# Side-chain replacements in a minibinder against a DUF721 protein

The target is a DUF721 domain-containing protein from Bacteroidota.

Target sequence: MAKRNNLIKLGDAIDQLFKQEKLDVKISQFTVKNGWKDIVGEVIAKSTTEIFFNDKTIFVALNSAALKHELSFRKEEIVTSVNKFCGYKLIEHIVIK

Starting minibinder: DDFGNLLNFVINILNAIIAYARRIIRSLRSPRKKRRVQRLLRRFKRQVRAFVRKARRERDQRVIQNFLGGPLARFLREVDAIT

Backbone model:
Amino acid sequence: MAKRNNLIKLGDAIDQLFKQEKLDVKISQFTVKNGWKDIVGEVIAKSTTEIFFNDKTIFVALNSAALKHELSFRKEEIVTSVNKFCGYKLIEHIVIK
Amino acid sequence: DDFGNLLNFVINILNAIIAYARRIIRSLRSPRKKRRVQRLLRRFKRQVRAFVRKARRERDQRVIQNFLGGPLARFLREVDAIT
């Protein structure tokens, strides 16, 4: 069905748009990337070569096998730290690459 | 880069808001209300341009959050109060 000719209030239309585009999620994902050192510390952060998100999973690439191994034992801790940094449950899982 | 991508996404949303505000202006029957919303839209567009310059310079997501919670929120309330 084509959209009706009547316009809804601007505020309501924008609330719908923000919800559809998940703007708060996108800002939170950037905030995690930008604050990664504060979450995992400088050593891990310096070894991190890529961070990206898909759904509720954060993907983190490291350039050190030793640090990958260390981080693999801290997955639940890192998930908790990321979500605490954002103030809500942004992610459920971490994949270390 | 990641900040540039986020800023471009926000800019696209702001452009969509401006486009919707223009549709509202075209739908208004009162010349007085039409002129009032037009003035608000002109001010908002100036604020968007200043916001984009500041965001590009500072590269801080808080500049984005402050704009969305301040100037944007005010614009939405002011237009809705007229319409």

All structures and binding outcomes described here are computed, and none has been measured.

## Q61V

Problem: Does valine serve better than glutamine at position 61, in the binder's third helix?

Solution: Q61V leaves predicted binding about the same, so the starting design stays. Gln61 rests against the target's Phe30, and Val61 does too. A nonpolar side chain is a reasonable partner for an aromatic ring, but it brings no clear advantage in this variant.

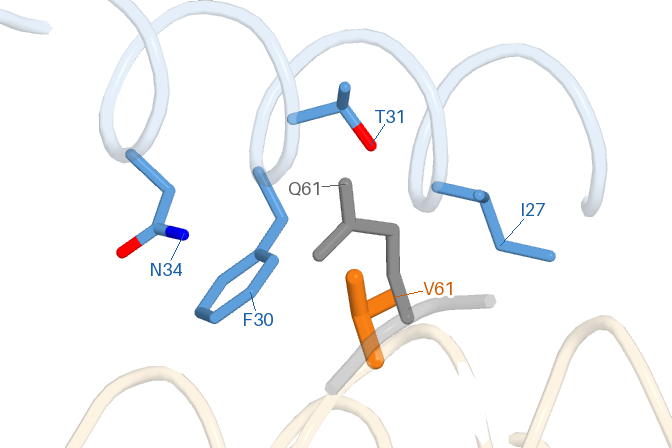
Q61V beside target Ile27, Phe30, Thr31 and Asn34, with the old side chain in gray, the new one in orange and target residues in blue. Here and below, any dashes link polar atoms that lie close in one sampled model; the description keeps to bonds found in a majority of the models.

## I13L

Problem: What happens when Ile13, in the binder's first helix, becomes its isomer leucine?

Solution: The I13L variant is a better predicted binder and becomes the best design so far. Ile13 contacts target Phe18, Glu21 and Leu23. Leu13 keeps these partners and adds target Leu17, while the binder's Ile17 now also meets Phe18. Leucine branches farther from the backbone than isoleucine, which probably lets it fit this largely hydrophobic surface more closely.

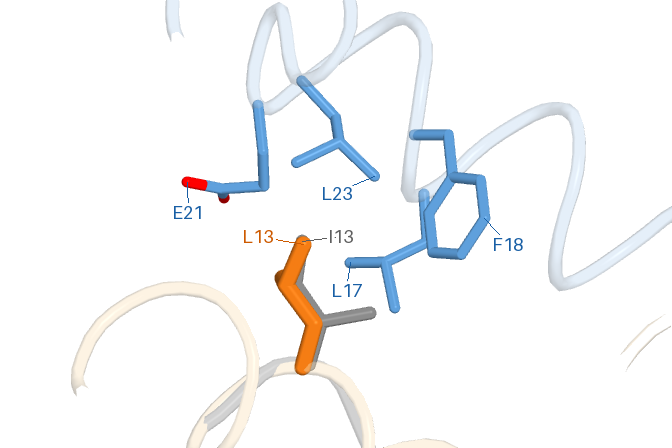
I13L with target Leu17, Phe18, Glu21 and Leu23.

## L13V

Problem: How does the smaller valine compare with the binder's new Leu13?

Solution: L13V makes a far poorer predicted binder, and Leu13 stays. Leucine spans target Leu17, Phe18, Glu21 and Leu23, whereas the valine variant cannot be placed reliably on the target, so its contacts are unknown. Valine branches close to the backbone like isoleucine and is a carbon smaller. The order of leucine, then isoleucine, then valine suggests that both reach and shape matter here.

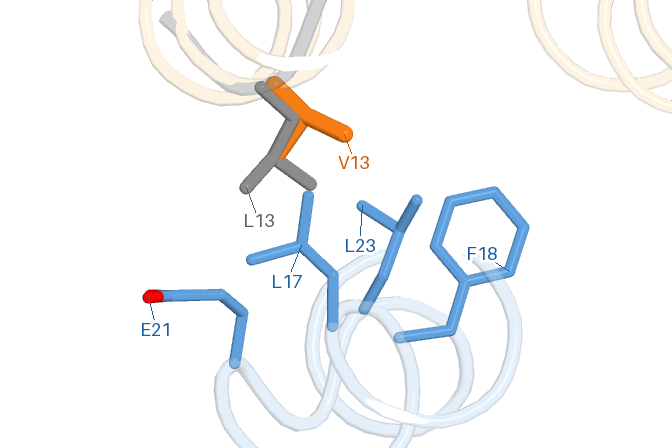
L13V with target Leu17, Phe18, Glu21 and Leu23.

## V10E

Problem: What does glutamate do in place of Val10, in the binder's first helix?

Solution: With V10E the design is a far poorer predicted binder, so valine is kept. Val10 only grazes target Leu23, and the variant yields no dependable model of the complex. So light a contact hardly explains so large a drop. One possibility is that glutamate brings a charge too near the hydrophobic interface, where it would have to give up water.

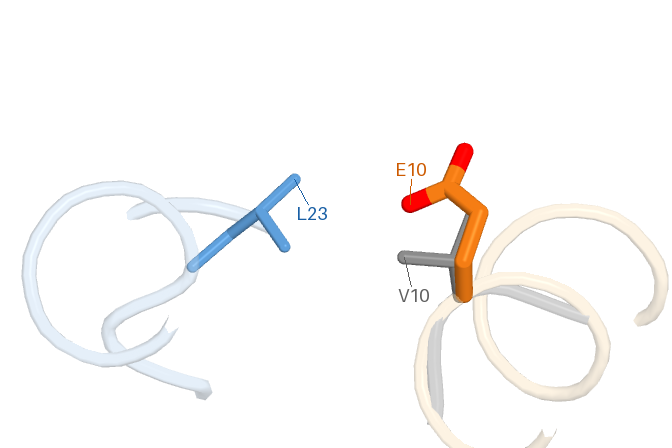
V10E near target Leu23, with the variant laid onto the earlier design's pose.

## D80E

Problem: The binder's Asp80 lies near the end of the third helix. What follows from lengthening it to glutamate?

Solution: D80E gives a far poorer predicted binder and is set aside. Asp80 lies against target Lys9, makes a backbone hydrogen bond with it, and hydrogen bonds to the backbone of target Leu10 and Gly11. No trustworthy bound arrangement emerges for Glu80. Since the charge is unchanged, geometry is the likely cause: aspartate is well suited to capping exposed backbone NH groups at the start of a helix, and an extra methylene could push the carboxylate out of position.

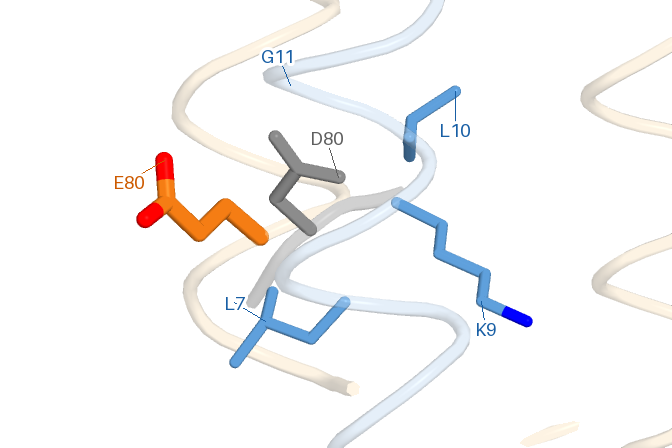
D80E with target Leu7, Lys9, Leu10 and Gly11.

## Q61V alongside Leu13

Problem: How does Q61V fare in a binder that already carries Leu13?

Solution: This time Q61V produces a better predicted binder, and the best design so far becomes I13L/Q61V. Glutamine and valine both contact target Phe30, just as before. Valine may offer the ring a more suitable nonpolar surface, but the contacts do not explain why the benefit appears only now. The same replacement can rank differently in two closely related designs.

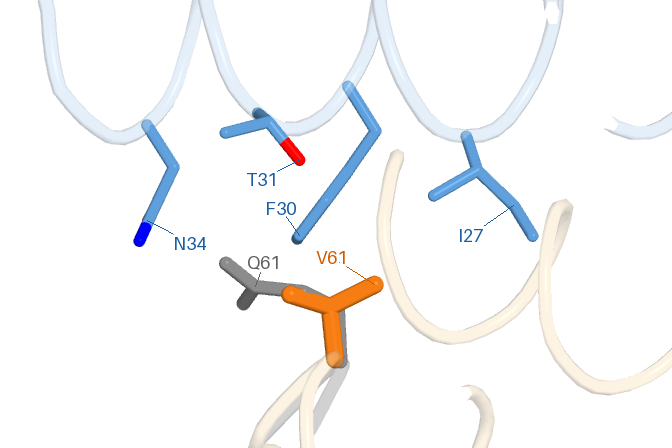
Q61V with target Ile27, Phe30, Thr31 and Asn34.

## F9K

Problem: What is the effect of exchanging Phe9, in the binder's first helix, for lysine?

Solution: The F9K variant is a far poorer predicted binder, so Phe9 remains. Its ring lies across target Glu21, Leu23 and Lys26, while the lysine variant has no reliably modelled position on the target. Lysine could in principle pair with Glu21, but it would also be near the positive Lys26. The ring probably works by covering Leu23 and the hydrocarbon stems of those charged residues.

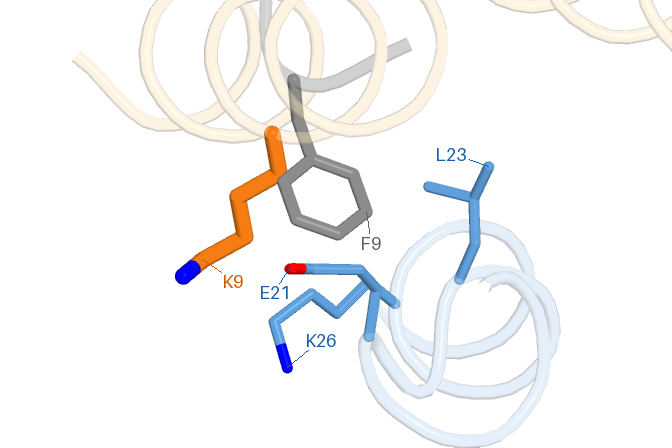
F9K with target Glu21, Leu23 and Lys26.

## L76A

Problem: What comes of trimming Leu76, in the binder's third helix, to alanine?

Solution: L76A yields a better predicted binder, making I13L/Q61V/L76A the best design so far. Leu76 touches target Leu10, Gly11 and Ile14, and Ala76 retains only Leu10. Other binder residues gain, however: Ile17 reaches target Leu17, Leu72 reaches target Ile14, and Asp80 settles against target Leu10. This suggests that the bulky leucine holds the two surfaces slightly apart and that alanine lets them close.

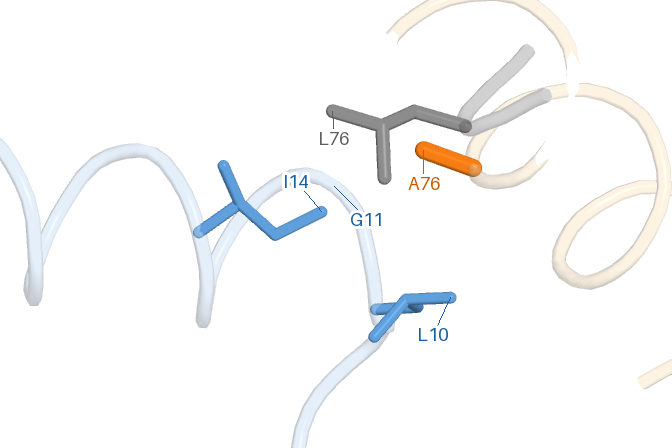
L76A with target Leu10, Gly11 and Ile14.

## R23H

Problem: Does it matter if Arg23, in the binder's first helix, becomes histidine?

Solution: R23H is a comparable predicted binder and is not carried forward. Arginine and histidine both lean on Leu7, in a loop of the target. The contact apparently needs neither arginine's full length nor its dependable positive charge.

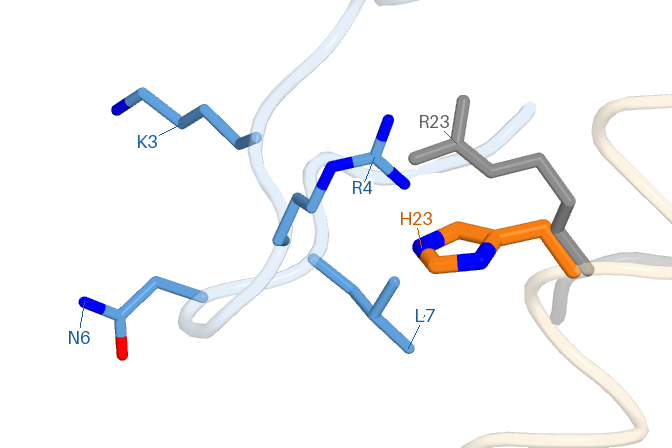
R23H with target Lys3, Arg4, Asn6 and Leu7.

## F3M

Problem: How does methionine perform in place of Phe3, near the binder's N-terminus?

Solution: Predicted binding is essentially unchanged by F3M, and Phe3 is retained. Both side chains contact target Phe30. Methionine is long, flexible and often found against aromatic rings, so it can plausibly supply much the same nonpolar surface as phenylalanine.

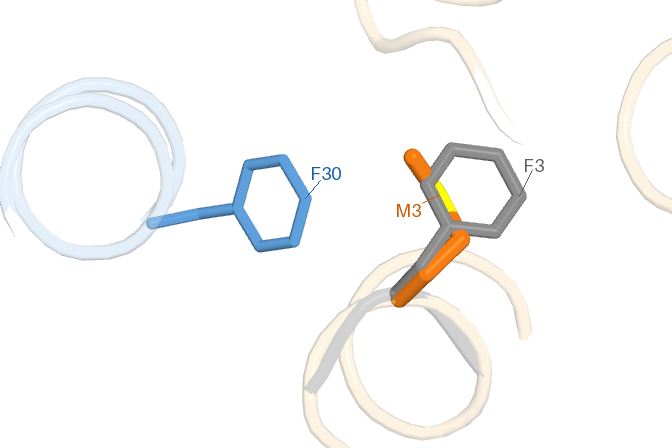
F3M with target Phe30.

## L68F

Problem: What does an aromatic ring do at the binder's Leu68, in the third helix?

Solution: L68F is neither a better nor a poorer predicted binder, so leucine stays. In the best design so far, Leu68 contacts target Phe18. Phe68 keeps that contact and adds target Leu23, but the binder's Ala76 loses touch with target Leu10. The gain and the loss may offset each other.

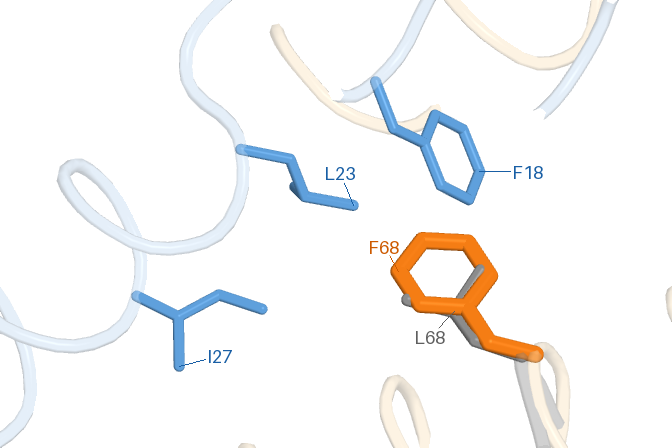
L68F with target Phe18, Leu23 and Ile27.

## R23Y

Problem: What if the binder's Arg23 is replaced with tyrosine?

Solution: R23Y comes out about level in predicted binding and is not adopted. Tyr23 sits against target Leu7 as arginine does, and the binder's Tyr20 gains a packing contact with target Ile8. With arginine, histidine and tyrosine all performing alike, position 23 appears to accept a range of sizeable side chains.

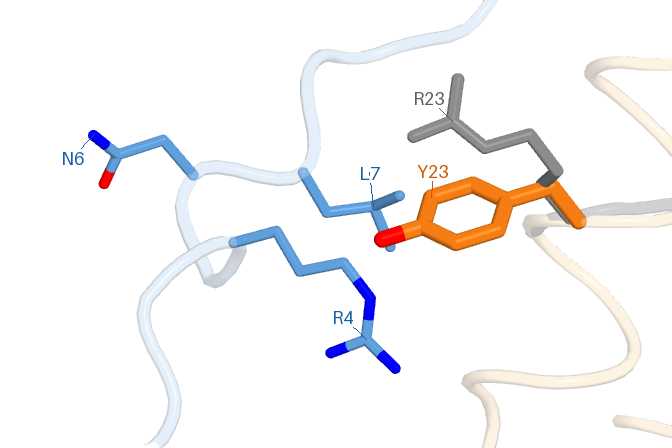
R23Y with target Arg4, Asn6 and Leu7.

## A21V

Problem: How does the design respond when Ala21, in the binder's first helix, grows to valine?

Solution: The A21V variant is a similar predicted binder, and alanine is kept. Ala21 has no consistent contact with the target. Val21 reaches target Leu10, but the binder's Ile24 loses its own contact with that residue. One side chain seems simply to take over the other's role.

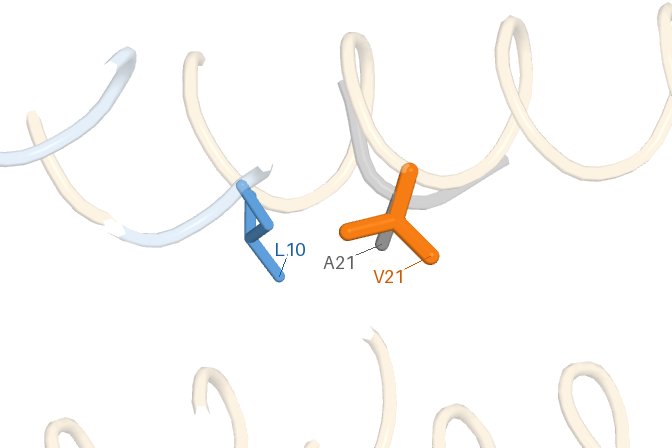
A21V with target Leu10.

## I24E

Problem: What happens when glutamate replaces the hydrophobic Ile24 of the binder's first helix?

Solution: I24E makes little difference to predicted binding, so Ile24 stays. Isoleucine contacts target Leu10, while glutamate lies against target Leu7 instead. Near this edge of the interface, the carboxylate can probably remain in water while its stem touches the target. That would account for the contrast with V10E.

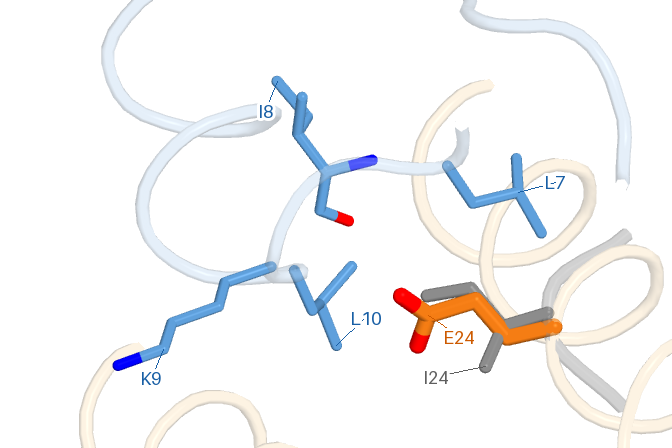
I24E with target Leu7, Ile8, Lys9 and Leu10.

## L68K

Problem: How does a positively charged lysine compare with the binder's Leu68?

Solution: As a predicted binder, L68K is on a par with the best design so far and is not kept. Lys68 preserves leucine's contact with target Phe18, adds target Leu23 and forms a salt bridge with target Asp24. As with L68F, the binder's Ala76 loses target Leu10. That loss may cancel the gains, and a salt bridge often adds little because both charges already interact well with water.

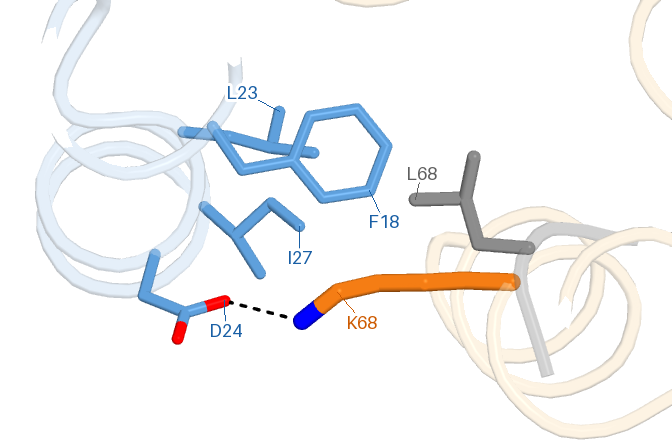
L68K with target Phe18, Leu23, Asp24 and Ile27.

## P31R

Problem: What is the result of changing Pro31, in the binder's second helix, to arginine?

Solution: Predicted binding holds steady with P31R, and proline remains. Neither residue makes a lasting contact with the target. The two differ greatly in charge and backbone freedom, but the position is probably too far from the interface for that to register.

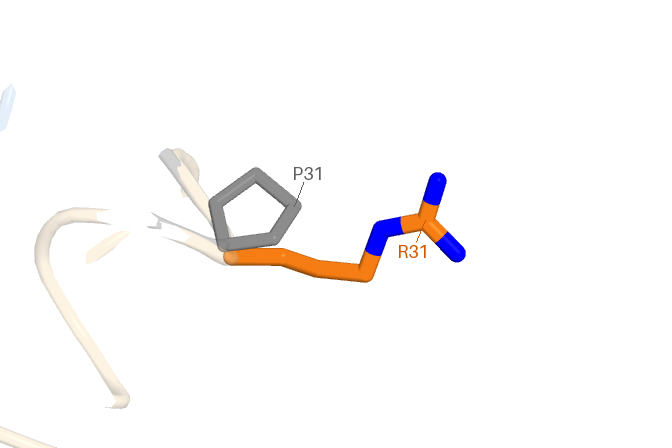
P31R, with no target residue close enough to be drawn.

## Q65D

Problem: Does aspartate in place of Gln65, in the binder's third helix, alter the prediction?

Solution: Q65D gives a roughly equivalent predicted binder and is left out. Glutamine only brushes target Ile27 in the best design so far, and aspartate does the same. The side chain presumably has enough access to water to accommodate a charge.

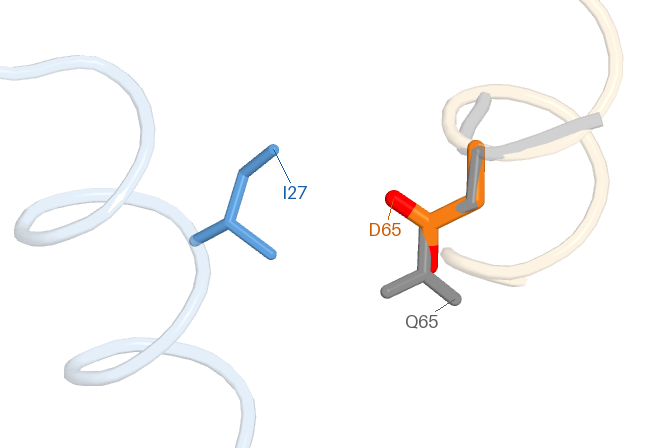
Q65D with target Ile27.

## F3V

Problem: How does valine fare in place of the binder's Phe3?

Solution: F3V is a poorer predicted binder, so Phe3 stays. Val3 still touches target Phe30, so the identity of the partner does not explain the drop. Given that methionine is tolerated here, the likely problem is valine's short, branched shape, which would cover less of the target's ring and is less favorable in a helix.

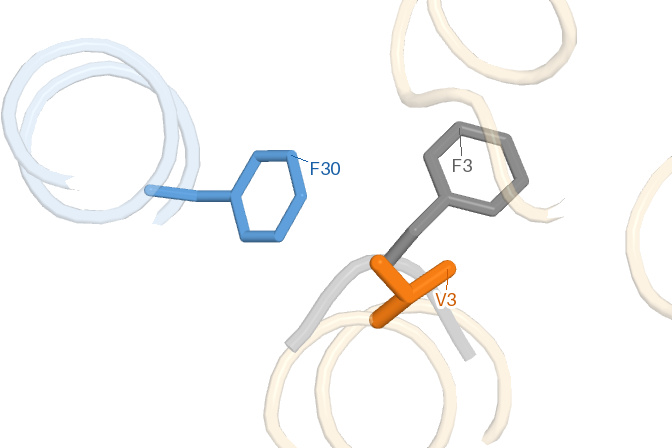
F3V with target Phe30.

## G4D

Problem: What follows when Gly4, early in the binder's first helix, becomes aspartate?

Solution: The G4D variant is about as good a predicted binder as the best design so far, which keeps its glycine. Neither residue engages the target consistently, so the added side chain probably points into solvent.

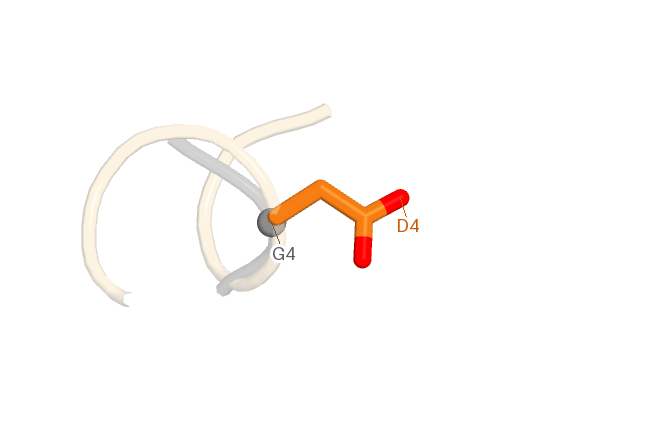
G4D, with no target residue near enough to be drawn.

## The I13L/Q61V/L76A design

The best design overall carries I13L/Q61V/L76A. It is a far better predicted binder than the starting design, and its interface is modelled with confidence.

Final sequence: DDFGNLLNFVINLLNAIIAYARRIIRSLRSPRKKRRVQRLLRRFKRQVRAFVRKARRERDVRVIQNFLGGPLARFAREVDAIT

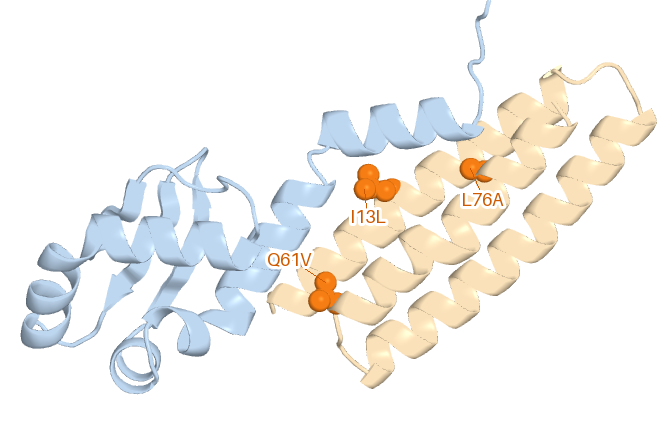
The whole final complex, with the target in pale blue, the binder in pale orange and the side chains changed by I13L/Q61V/L76A as orange spheres.

## What this target wants from a binder

The predictions favor a closely fitted, mostly hydrophobic face built from the binder's first and third helices. At its center, binder Leu13, Ile17 and Leu72 together cover target Ile14, Leu17, Phe18 and Leu23, with binder Phe9 alongside. Leucine is the best of the residues tried at position 13. The models also favor keeping positions 9 and 10 nonpolar, even with charged target residues nearby.

Around target Leu10, precise fit seems to count for more than bulk. Binder Tyr20, Phe75 and Val79 contact that residue, and Tyr20 also hydrogen bonds to the backbone of target Ile8, though no variant tests these positions. The predictions prefer a small alanine at binder position 76 and aspartate at position 80, where it bonds to the target's backbone.

At the other end, target Phe30 is met by binder Asp2, Phe3, Leu6 and Val61, and Asp2 forms a salt bridge with target Lys33. A large nonpolar side chain, either phenylalanine or methionine, is favored at position 3. Valine is favored at position 61 when Leu13 is present.

Binder positions 4, 21, 23, 24, 31, 65 and 68 accept the replacements tried with no clear predicted gain, even where new contacts form. The changes to avoid, according to the predictions, are valine at position 3 or 13, lysine at position 9, and glutamate at position 10 or 80.